Minibinder design against a Rhodospirillales NUDIX domain protein

The target is a NUDIX domain-containing protein from Rhodospirillales, or possibly one domain of it. Its site spans a strand, a helical stretch and neighboring loops, and the binder is a 65-residue miniprotein.

Target sequence: MSIGDGHPHLDLTRILRPGDGVGALLLLEDGRYLLQRRDCITGIFFPDHWGCFGGAIDPGETAEQALVRELAEETGLDADLLPVRYFSRFDFDLSFAGCGRIFRTFFEVQVSGDALSHARLGEGREMRAFSAAEVLSLSPVTPYDGFGLWMHINQGRLRPAV

Starting binder: MVVAKNKFDLVTIELLDDGEVRMYMDDPNYRIEREVEIEEDYTIITYRIYEKDGKEPVGKIVYER

Here is the predicted structure of the unmutated complex.
């Protein structure tokens, strides 16, 4: 069974295209989430919203390669040097209502204090750390990252997957 | 009992005290039906969105655990 590039079975039978992407759940040593505030400009999805670092998967990239590239570009973090763990994939299709369709692979990335001290914002208006409680009340947040964050924050309370 | 709740775009998401996630829309013209596919190493949860009287889904939220 081949869903995507060897990851679990969520619908990856389609050819990658604009909108297929990765999201980074950047976890600081104290448990806070490092998020970005998207630029307030035309031509991007959800301008001026909070969200995870990440972005589209380029042709020929794996999701893991896209994660490394996007984090380097957006923060200067080198995900090859940090603990990375697959979290989930989702397909968020509200296109019938005029919202977009987003297919995203989420990874946990553990950001040491040393790595954080060297991080810089390469894209977006602002980078800020939020506790889980702060994330849950944060507004506006992109719908897809908001769902991923909500699931991650509540994962210990969810029914076991296996 | 709902132990956590949030709203993402058009969809409200609730976590119940038994660990189940419930999704719904406030718009009465739509309904959401939940499916769970449990396999040996993974679980796929699908929420299909229908128009109130529709037989075919118009949207979906699918995630893997």
């Amino acid at each position: 069974m081949s869903i995507g590039d060897g990851h679990p079975h969520l619908d990856l039978t389609r050819i990658l295209r604009p909108g297929d992407g990765v999201g980074a759940l950047l976890l600081l040593e104290d448990g806070r989430y490092l998020l970005q505030r998207r630029d307030c400009i035309t031509g991007i999805f959800f301008p001026d919203h909070w969200g995870c670092f990440g972005g589209a998967i380029d042709p020929g990239e794996t999701a893991e390669q896209a994660l490394v590239r996007e984090l380097a570009e957006e923060t200067g973090l080198d995900a090859d040097l940090l603990p990375v763990r697959y979290f989930s994939r989702f397909d968020f299709d509200l296109s019938f209502a005029g919202c977009g369709r987003i297919f995203r692979t989420f990874f946990e990335v553990q950001v040491s204090g040393d790595a954080l001290s060297h991080a810089r914002l390469g894209e977006g208006r602002e980078m800020r750390a939020f506790s889980a409680a702060e994330v849950l009340s944060l507004s506006p947040v992109t719908p897809y990252d908001g769902f991923g964050l909500w699931m991650h924050i509540n994962q210990g309370r969810l029914r076991p997957a296996v | 009992m709902v132990v956590a709740k949030n709203k993402f775009d058009l969809v409200t998401i609730e976590l119940l005290d038994d660990g189940e996630v419930r999704m719904y829309m406030d718009d009465p013209n739509y309904r959401i039906e939940r499916e769970v596919e449990i396999e040996e190493d993974y679980t796929i949860i699908t929420y299909r969105i229908y128009e109130k009287d529709g037989k075919e889904p118009v949207g979906k939220i699918v995630y893997e655990r």

All structures and outcomes here are computed predictions, not experimental measurements. Mutations are always in the binder, and each variant is built on and compared with the baseline, the best design so far.

1. p.Arg48Tyr is computed to be favorable and becomes the baseline. Neither side chain at this strand 5 position makes steady contact with the target. Elsewhere, binder Asn6 gains a hydrogen bond to target Trp150 and binder Ile44 leaves target His9, but the contacts offer no clear explanation.

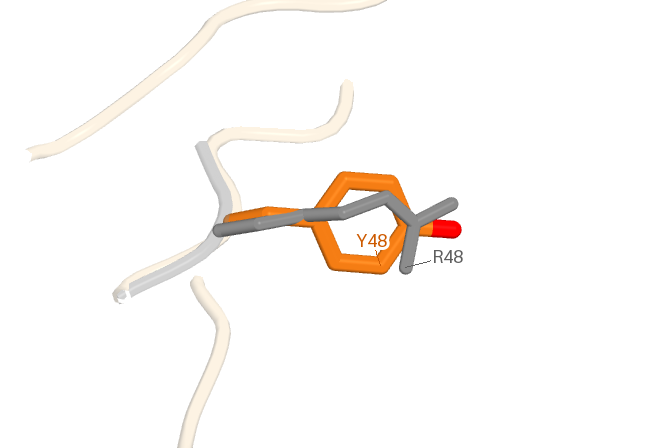
Close-up of p.Arg48Tyr, with the old side chain gray and the new one orange; target residues, blue in these views, are too distant to appear. Only one of the repeated predictions is pictured each time, with dashes for its possible hydrogen bonds; some don't hold up in repeat predictions, and the text doesn't count them.

2. p.Phe8Trp with p.Ile13Lys makes no appreciable difference in silico, so the baseline stays. In strand 1, Phe8 lies against target Pro143, Gly146, Phe147 and Trp150, whereas the larger Trp8 meets Leu94 and Pro143. In strand 2, Lys13 retains isoleucine's contacts with target Phe147 and Trp150, presumably through its hydrocarbon stem.

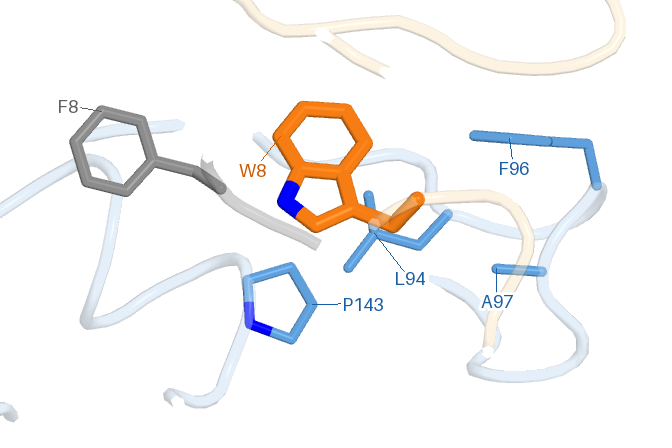
p.Phe8Trp with target Leu94, Phe96, Ala97 and Pro143, the old binder overlaid on the new pose.

3. The pair p.Glu20Gln and p.Glu64Asn underperforms in silico and is dropped. Strand 3 loses Glu20's marginal contact with target Arg159. In strand 6, Asn64 still hydrogen-bonds to target Tyr86 but no longer rests against it. The pose shifts, and either lost negative charge could contribute.

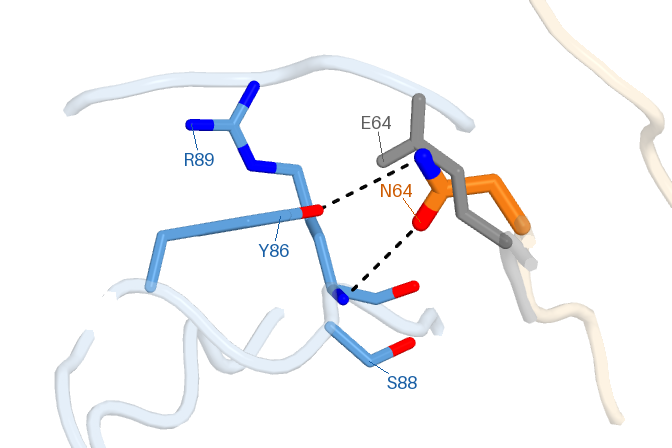
p.Glu64Asn beside target Tyr86, Ser88 and Arg89.

4. Combining p.Tyr63Gln and p.Glu64Arg is computed to be unfavorable, leaving the baseline in place. Tyr63 sits among target Phe90, Phe147 and Met151; glutamine keeps only Phe90 of these and hydrogen-bonds to Ser88. Arg64 reaches target Leu10 and Leu12 but gives up glutamate's side-chain bond to Tyr86. Removing a ring from a hydrophobic patch is a plausible cost, though the mutations are not separated.

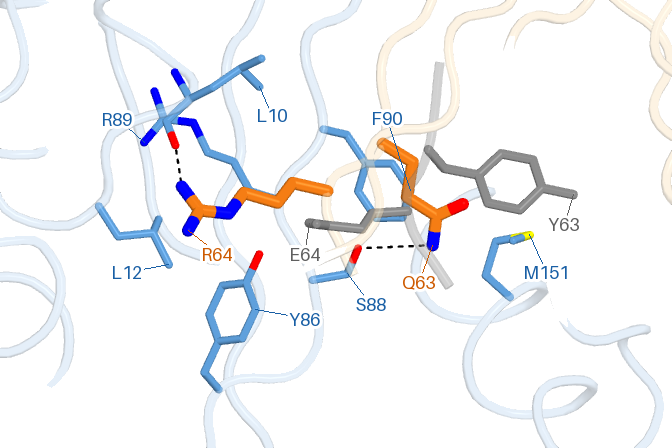
p.Tyr63Gln and p.Glu64Arg with target Leu10, Tyr86, Phe90 and Met151.

5. Together, p.Ala4His, p.Leu10Glu, p.Gly19Asp and p.Val62Ala underperform by a wide margin in silico and are discarded. The pose shifts, and His4, Glu10 and Asp19 have no stable target contacts. Binder Leu10's packing on target Cys99 is gone, as is Gly19's backbone hydrogen bond with target Arg159. Ala62 keeps the backbone bond to target Asp91 without valine's packing.

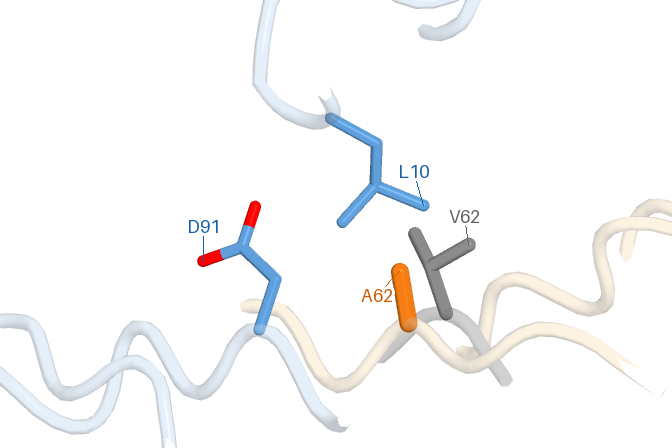
p.Val62Ala near target Leu10 and Asp91.

6. p.Arg65Lys is computed to be unfavorable and is not kept. At the binder's C-terminus, lysine preserves the positive charge and the hydrogen bond to the backbone of target Arg159, but loses contact with target Leu158. Arginine's longer, flat-ended side chain probably covers this loop better.

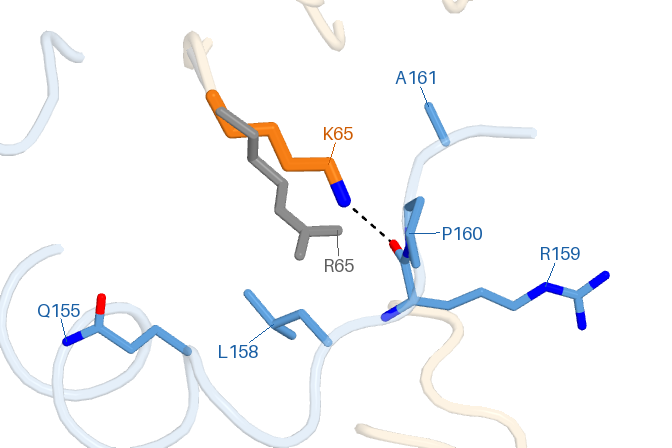
p.Arg65Lys beside target Leu158, Arg159 and Ala161.

7. p.Val3Glu is computed to be neutral, and Val3 stays. Valine in strand 1 only grazes target Arg157, while glutamate forms a salt bridge with it. If this spot is exposed, the ion pair may do little more than repay the cost of displacing water.

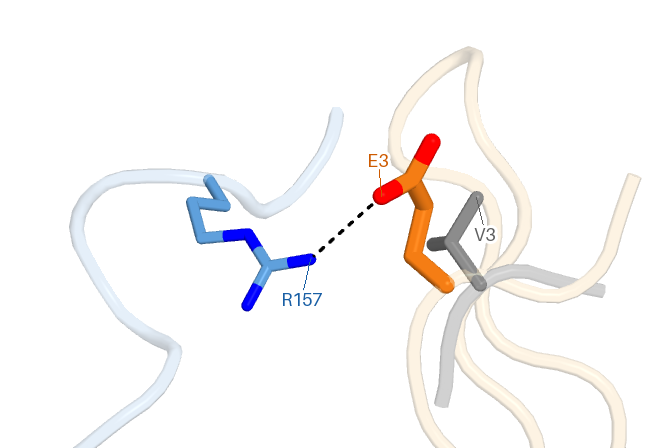
p.Val3Glu with target Arg157.

8. With p.Phe8His and p.Ile61Val, the design performs about like the baseline in silico, and neither is adopted. The more polar His8 loses phenylalanine's hydrophobic contacts. In strand 6, Val61 stays on target Phe92 and trades Phe147 for Leu94. The contacts do not explain why so much lost packing costs so little.

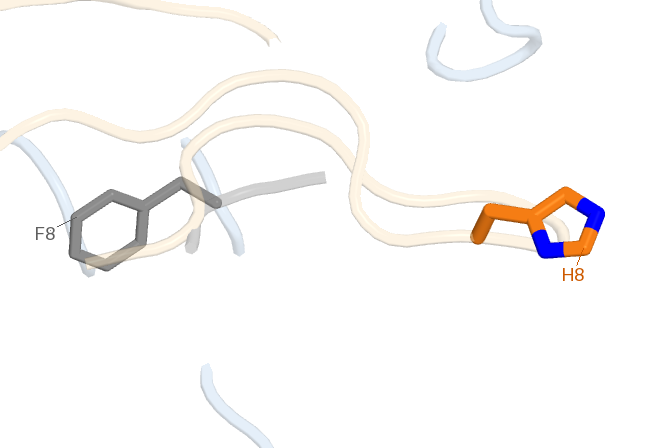
p.Phe8His, the old binder overlaid on the new pose, with no target residue close enough to draw.

9. p.Gly19Glu is computed to be strongly unfavorable and is rejected. Gly19, in strand 3, pairs its backbone with that of target Arg159; with glutamate, the complex has no reliable predicted arrangement. A side chain may not fit here, or the backbone may need a conformation that only glycine adopts easily.

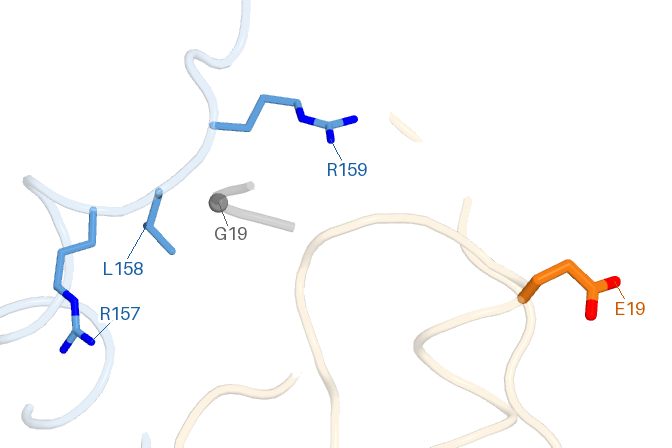
p.Gly19Glu overlaid on the earlier design's pose, with target Arg157, Leu158 and Arg159.

10. p.Ala4Ser plus p.Asn6Phe outperforms the baseline in silico, and both are carried forward. Where Ala4 makes only glancing contacts, the Ser4 hydroxyl can hydrogen-bond to target Trp150 and Asn154. Phe6 exchanges asparagine's hydrogen bonds to target Leu136 and Trp150 for packing across Gly146, Phe147 and Trp150, while binder Phe8 moves toward target Leu94 and Tyr144. Either mutation could account for the gain.

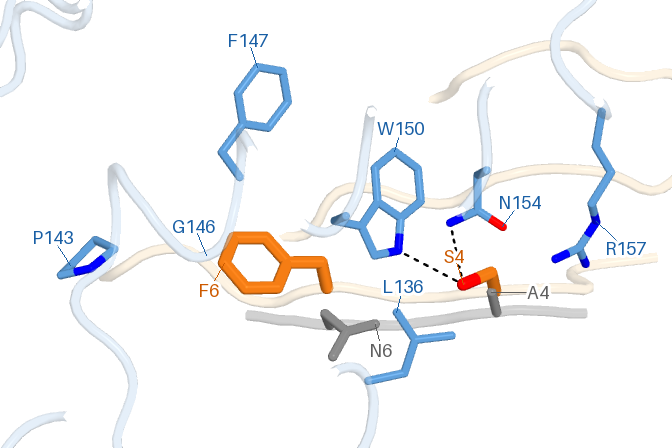
p.Ala4Ser and p.Asn6Phe with target Gly146, Phe147, Trp150 and Asn154.

11. p.Phe6Arg leaves the computed result essentially unchanged, so Phe6 remains. Arginine still lies against target Trp150 and hydrogen-bonds to the backbone of Val135, Leu136 and Leu138, while binder Phe8 returns to target Phe147. These contacts appear to compensate for the missing ring.

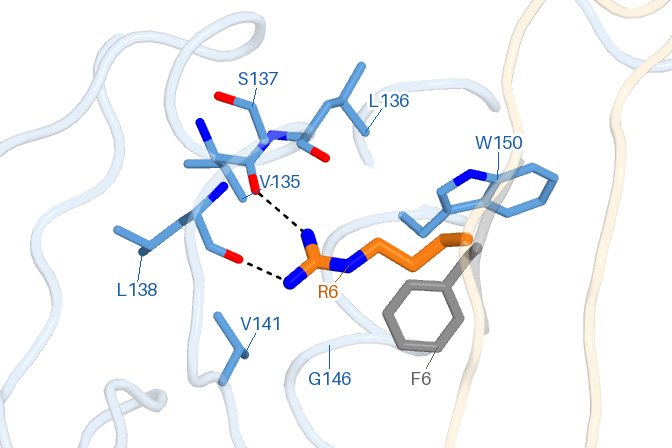
p.Phe6Arg with target Val135, Leu136, Leu138 and Trp150.

12. A variant carrying p.Asp18Leu, p.Glu20Ile, p.Val21Ile and p.Val62Arg is computed to be highly unfavorable and is set aside. Loop residue Asp18 and nearby Glu20 both lose their salt bridges to target Arg159. The binder takes a different pose, with Ile20 on target Phe92, Leu94 and Pro143 and Ile21 on Phe147, although Arg62 keeps the backbone bond to target Asp91. The acids may help orient the binder, but their role is not isolated.

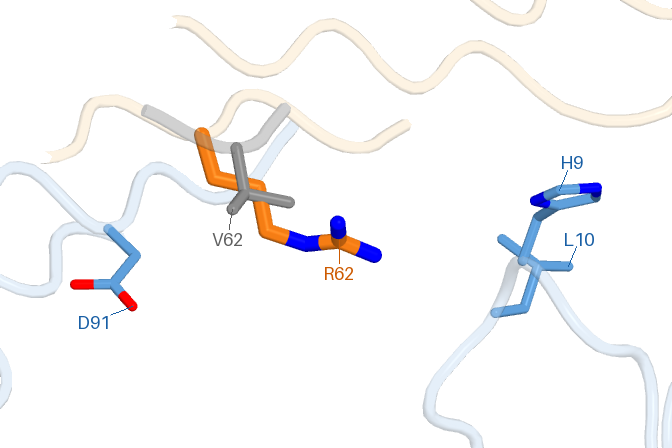
p.Val62Arg near target His9, Leu10 and Asp91.

13. p.Glu39Asp has little effect in silico and is not retained. Neither acid in this binder loop engages the target consistently, so shortening the side chain while keeping its charge probably matters little.

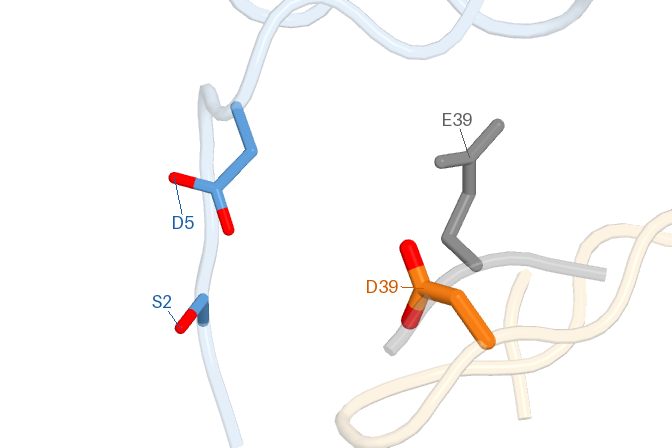
p.Glu39Asp with target Ser2 and Asp5.

14. p.Ile13Ala outperforms in silico, giving a new baseline. Isoleucine contacts target Phe147 and Trp150, and alanine only Trp150. However, binder Phe8 and Met23 now reach Phe147, and binder Val21 reaches Trp150. The smaller residue seems to let its neighbors settle onto these rings, even as binder Ser4 loses its bond to target Asn154.

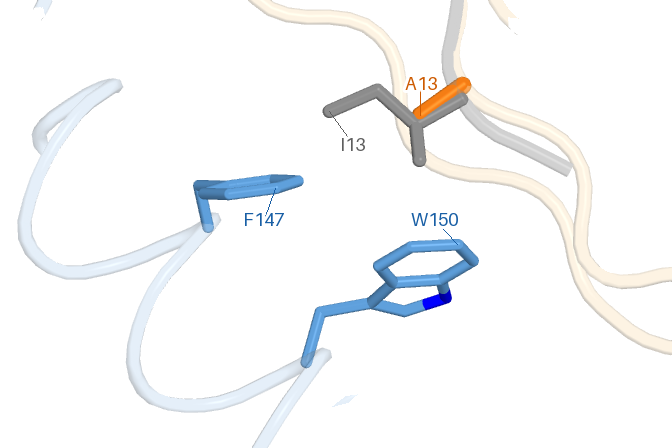
p.Ile13Ala with target Phe147 and Trp150.

15. p.Phe6Lys is computed to be on a par with the baseline, which stands. Lysine gives up target Gly146 and Phe147, stays against Trp150, and hydrogen-bonds to the backbone of Leu136 and Leu138. As with arginine, a long stem with a hydrogen-bonding tip appears to be a fair substitute for the ring.

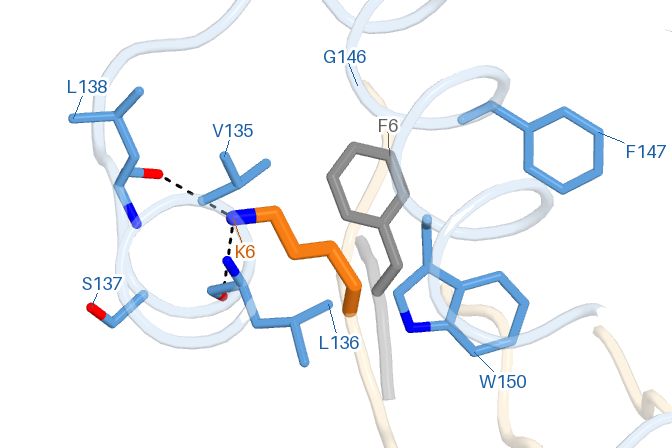
p.Phe6Lys with target Leu136, Leu138 and Trp150.

16. p.Gly19Ser underperforms severely in silico, and glycine is kept. In place of the arrangement that bonds Gly19 to the backbone of target Arg159, no dependable pose emerges. Since small, neutral serine behaves like glutamate, the likely problem is having any side chain here, whatever its charge.

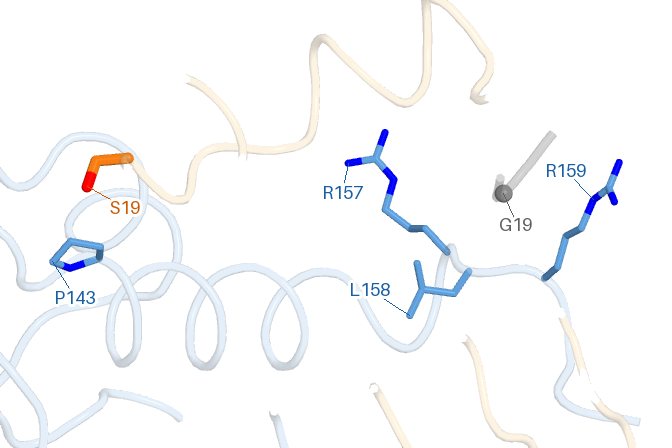
p.Gly19Ser overlaid on the earlier design's pose, with target Pro143, Arg157, Leu158 and Arg159.

17. The set p.Lys5Arg, p.Phe8Met, p.Asp9Leu and p.Val62Ser is computed to be favorable and becomes the baseline. In the loop after strand 1, Leu9 keeps aspartate's contacts with target Leu94, Cys99 and Pro143 and adds Phe46. Met8 preserves packing on target Phe92, Pro143 and Phe147, while Arg5, like lysine, only brushes Trp150. Ser62 sheds valine's packing but holds the backbone bond to target Asp91. Removing a charge from a nonpolar patch is a plausible source of the gain, though untested alone.

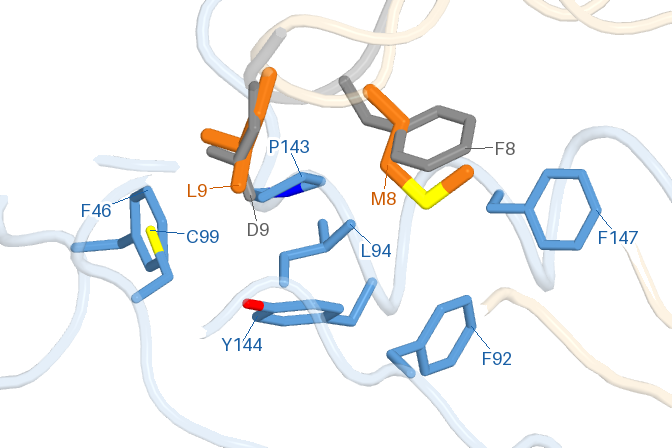
p.Phe8Met and p.Asp9Leu with target Phe46, Phe92, Leu94, Cys99, Pro143 and Phe147.

18. Adding p.Val3Tyr, p.Arg5Trp, p.Asp18Glu and p.Lys60Asn is computed to be very unfavorable, and none is kept. The pose shifts: Tyr3 lies on target Pro143 instead of Arg157, and Trp5 finds no steady partner. Glu18 loses aspartate's salt bridge to target Arg159. In strand 6, Asn60 replaces the salt bridge to target Asp91 with a hydrogen bond to its backbone. No single change can be blamed.

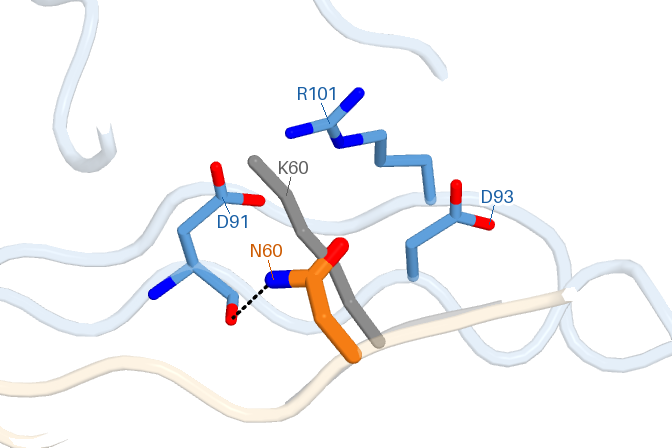
p.Lys60Asn with target Asp91, Asp93 and Arg101.

The best design is variant 17, which far outperforms the start in silico and has a confidently predicted interface. It carries p.Ala4Ser, p.Lys5Arg, p.Asn6Phe, p.Phe8Met, p.Asp9Leu, p.Ile13Ala, p.Arg48Tyr and p.Val62Ser.

Final binder: MVVSRFKMLLVTAELLDDGEVRMYMDDPNYRIEREVEIEEDYTIITYYIYEKDGKEPVGKISYER

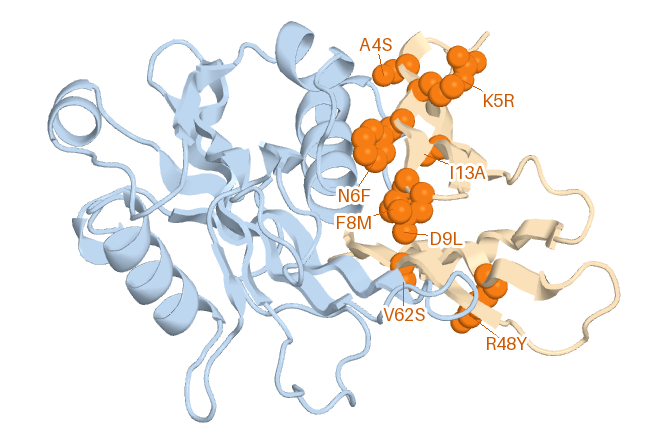
The final complex, with the target pale blue, the binder pale orange and side chains that differ from the start as orange spheres.

For this target, the predictions favor a binder that pairs with its exposed strand and covers the adjacent hydrophobic surface. Binder positions 60, 62 and 64 make backbone bonds to target Asp93, Asp91 and Ser88, and the bond at 62 survives varied side chains. Tyr63 covers target Phe90, Phe147 and Met151, while Lys60 and Glu64 supply polar partners for target Asp91 and Tyr86.

Around target Phe147 and Trp150, the predictions favor small alanine at binder position 13 and accept phenylalanine, arginine or lysine at 6. Ser4, Met8 and Leu9 fit well, although each arrives with other mutations. Tyr48 is also favored, for unclear reasons.

At the target's C-terminal loop, the clearest computed preference is for glycine at binder position 19, with arginine also preferred to lysine at 65. Replacing either is best avoided. Evidence from combined mutations also argues, less firmly, against disturbing the binder's Asp18 and Glu20 beside target Arg159, or its Lys60, Tyr63 and Glu64 along the paired strand.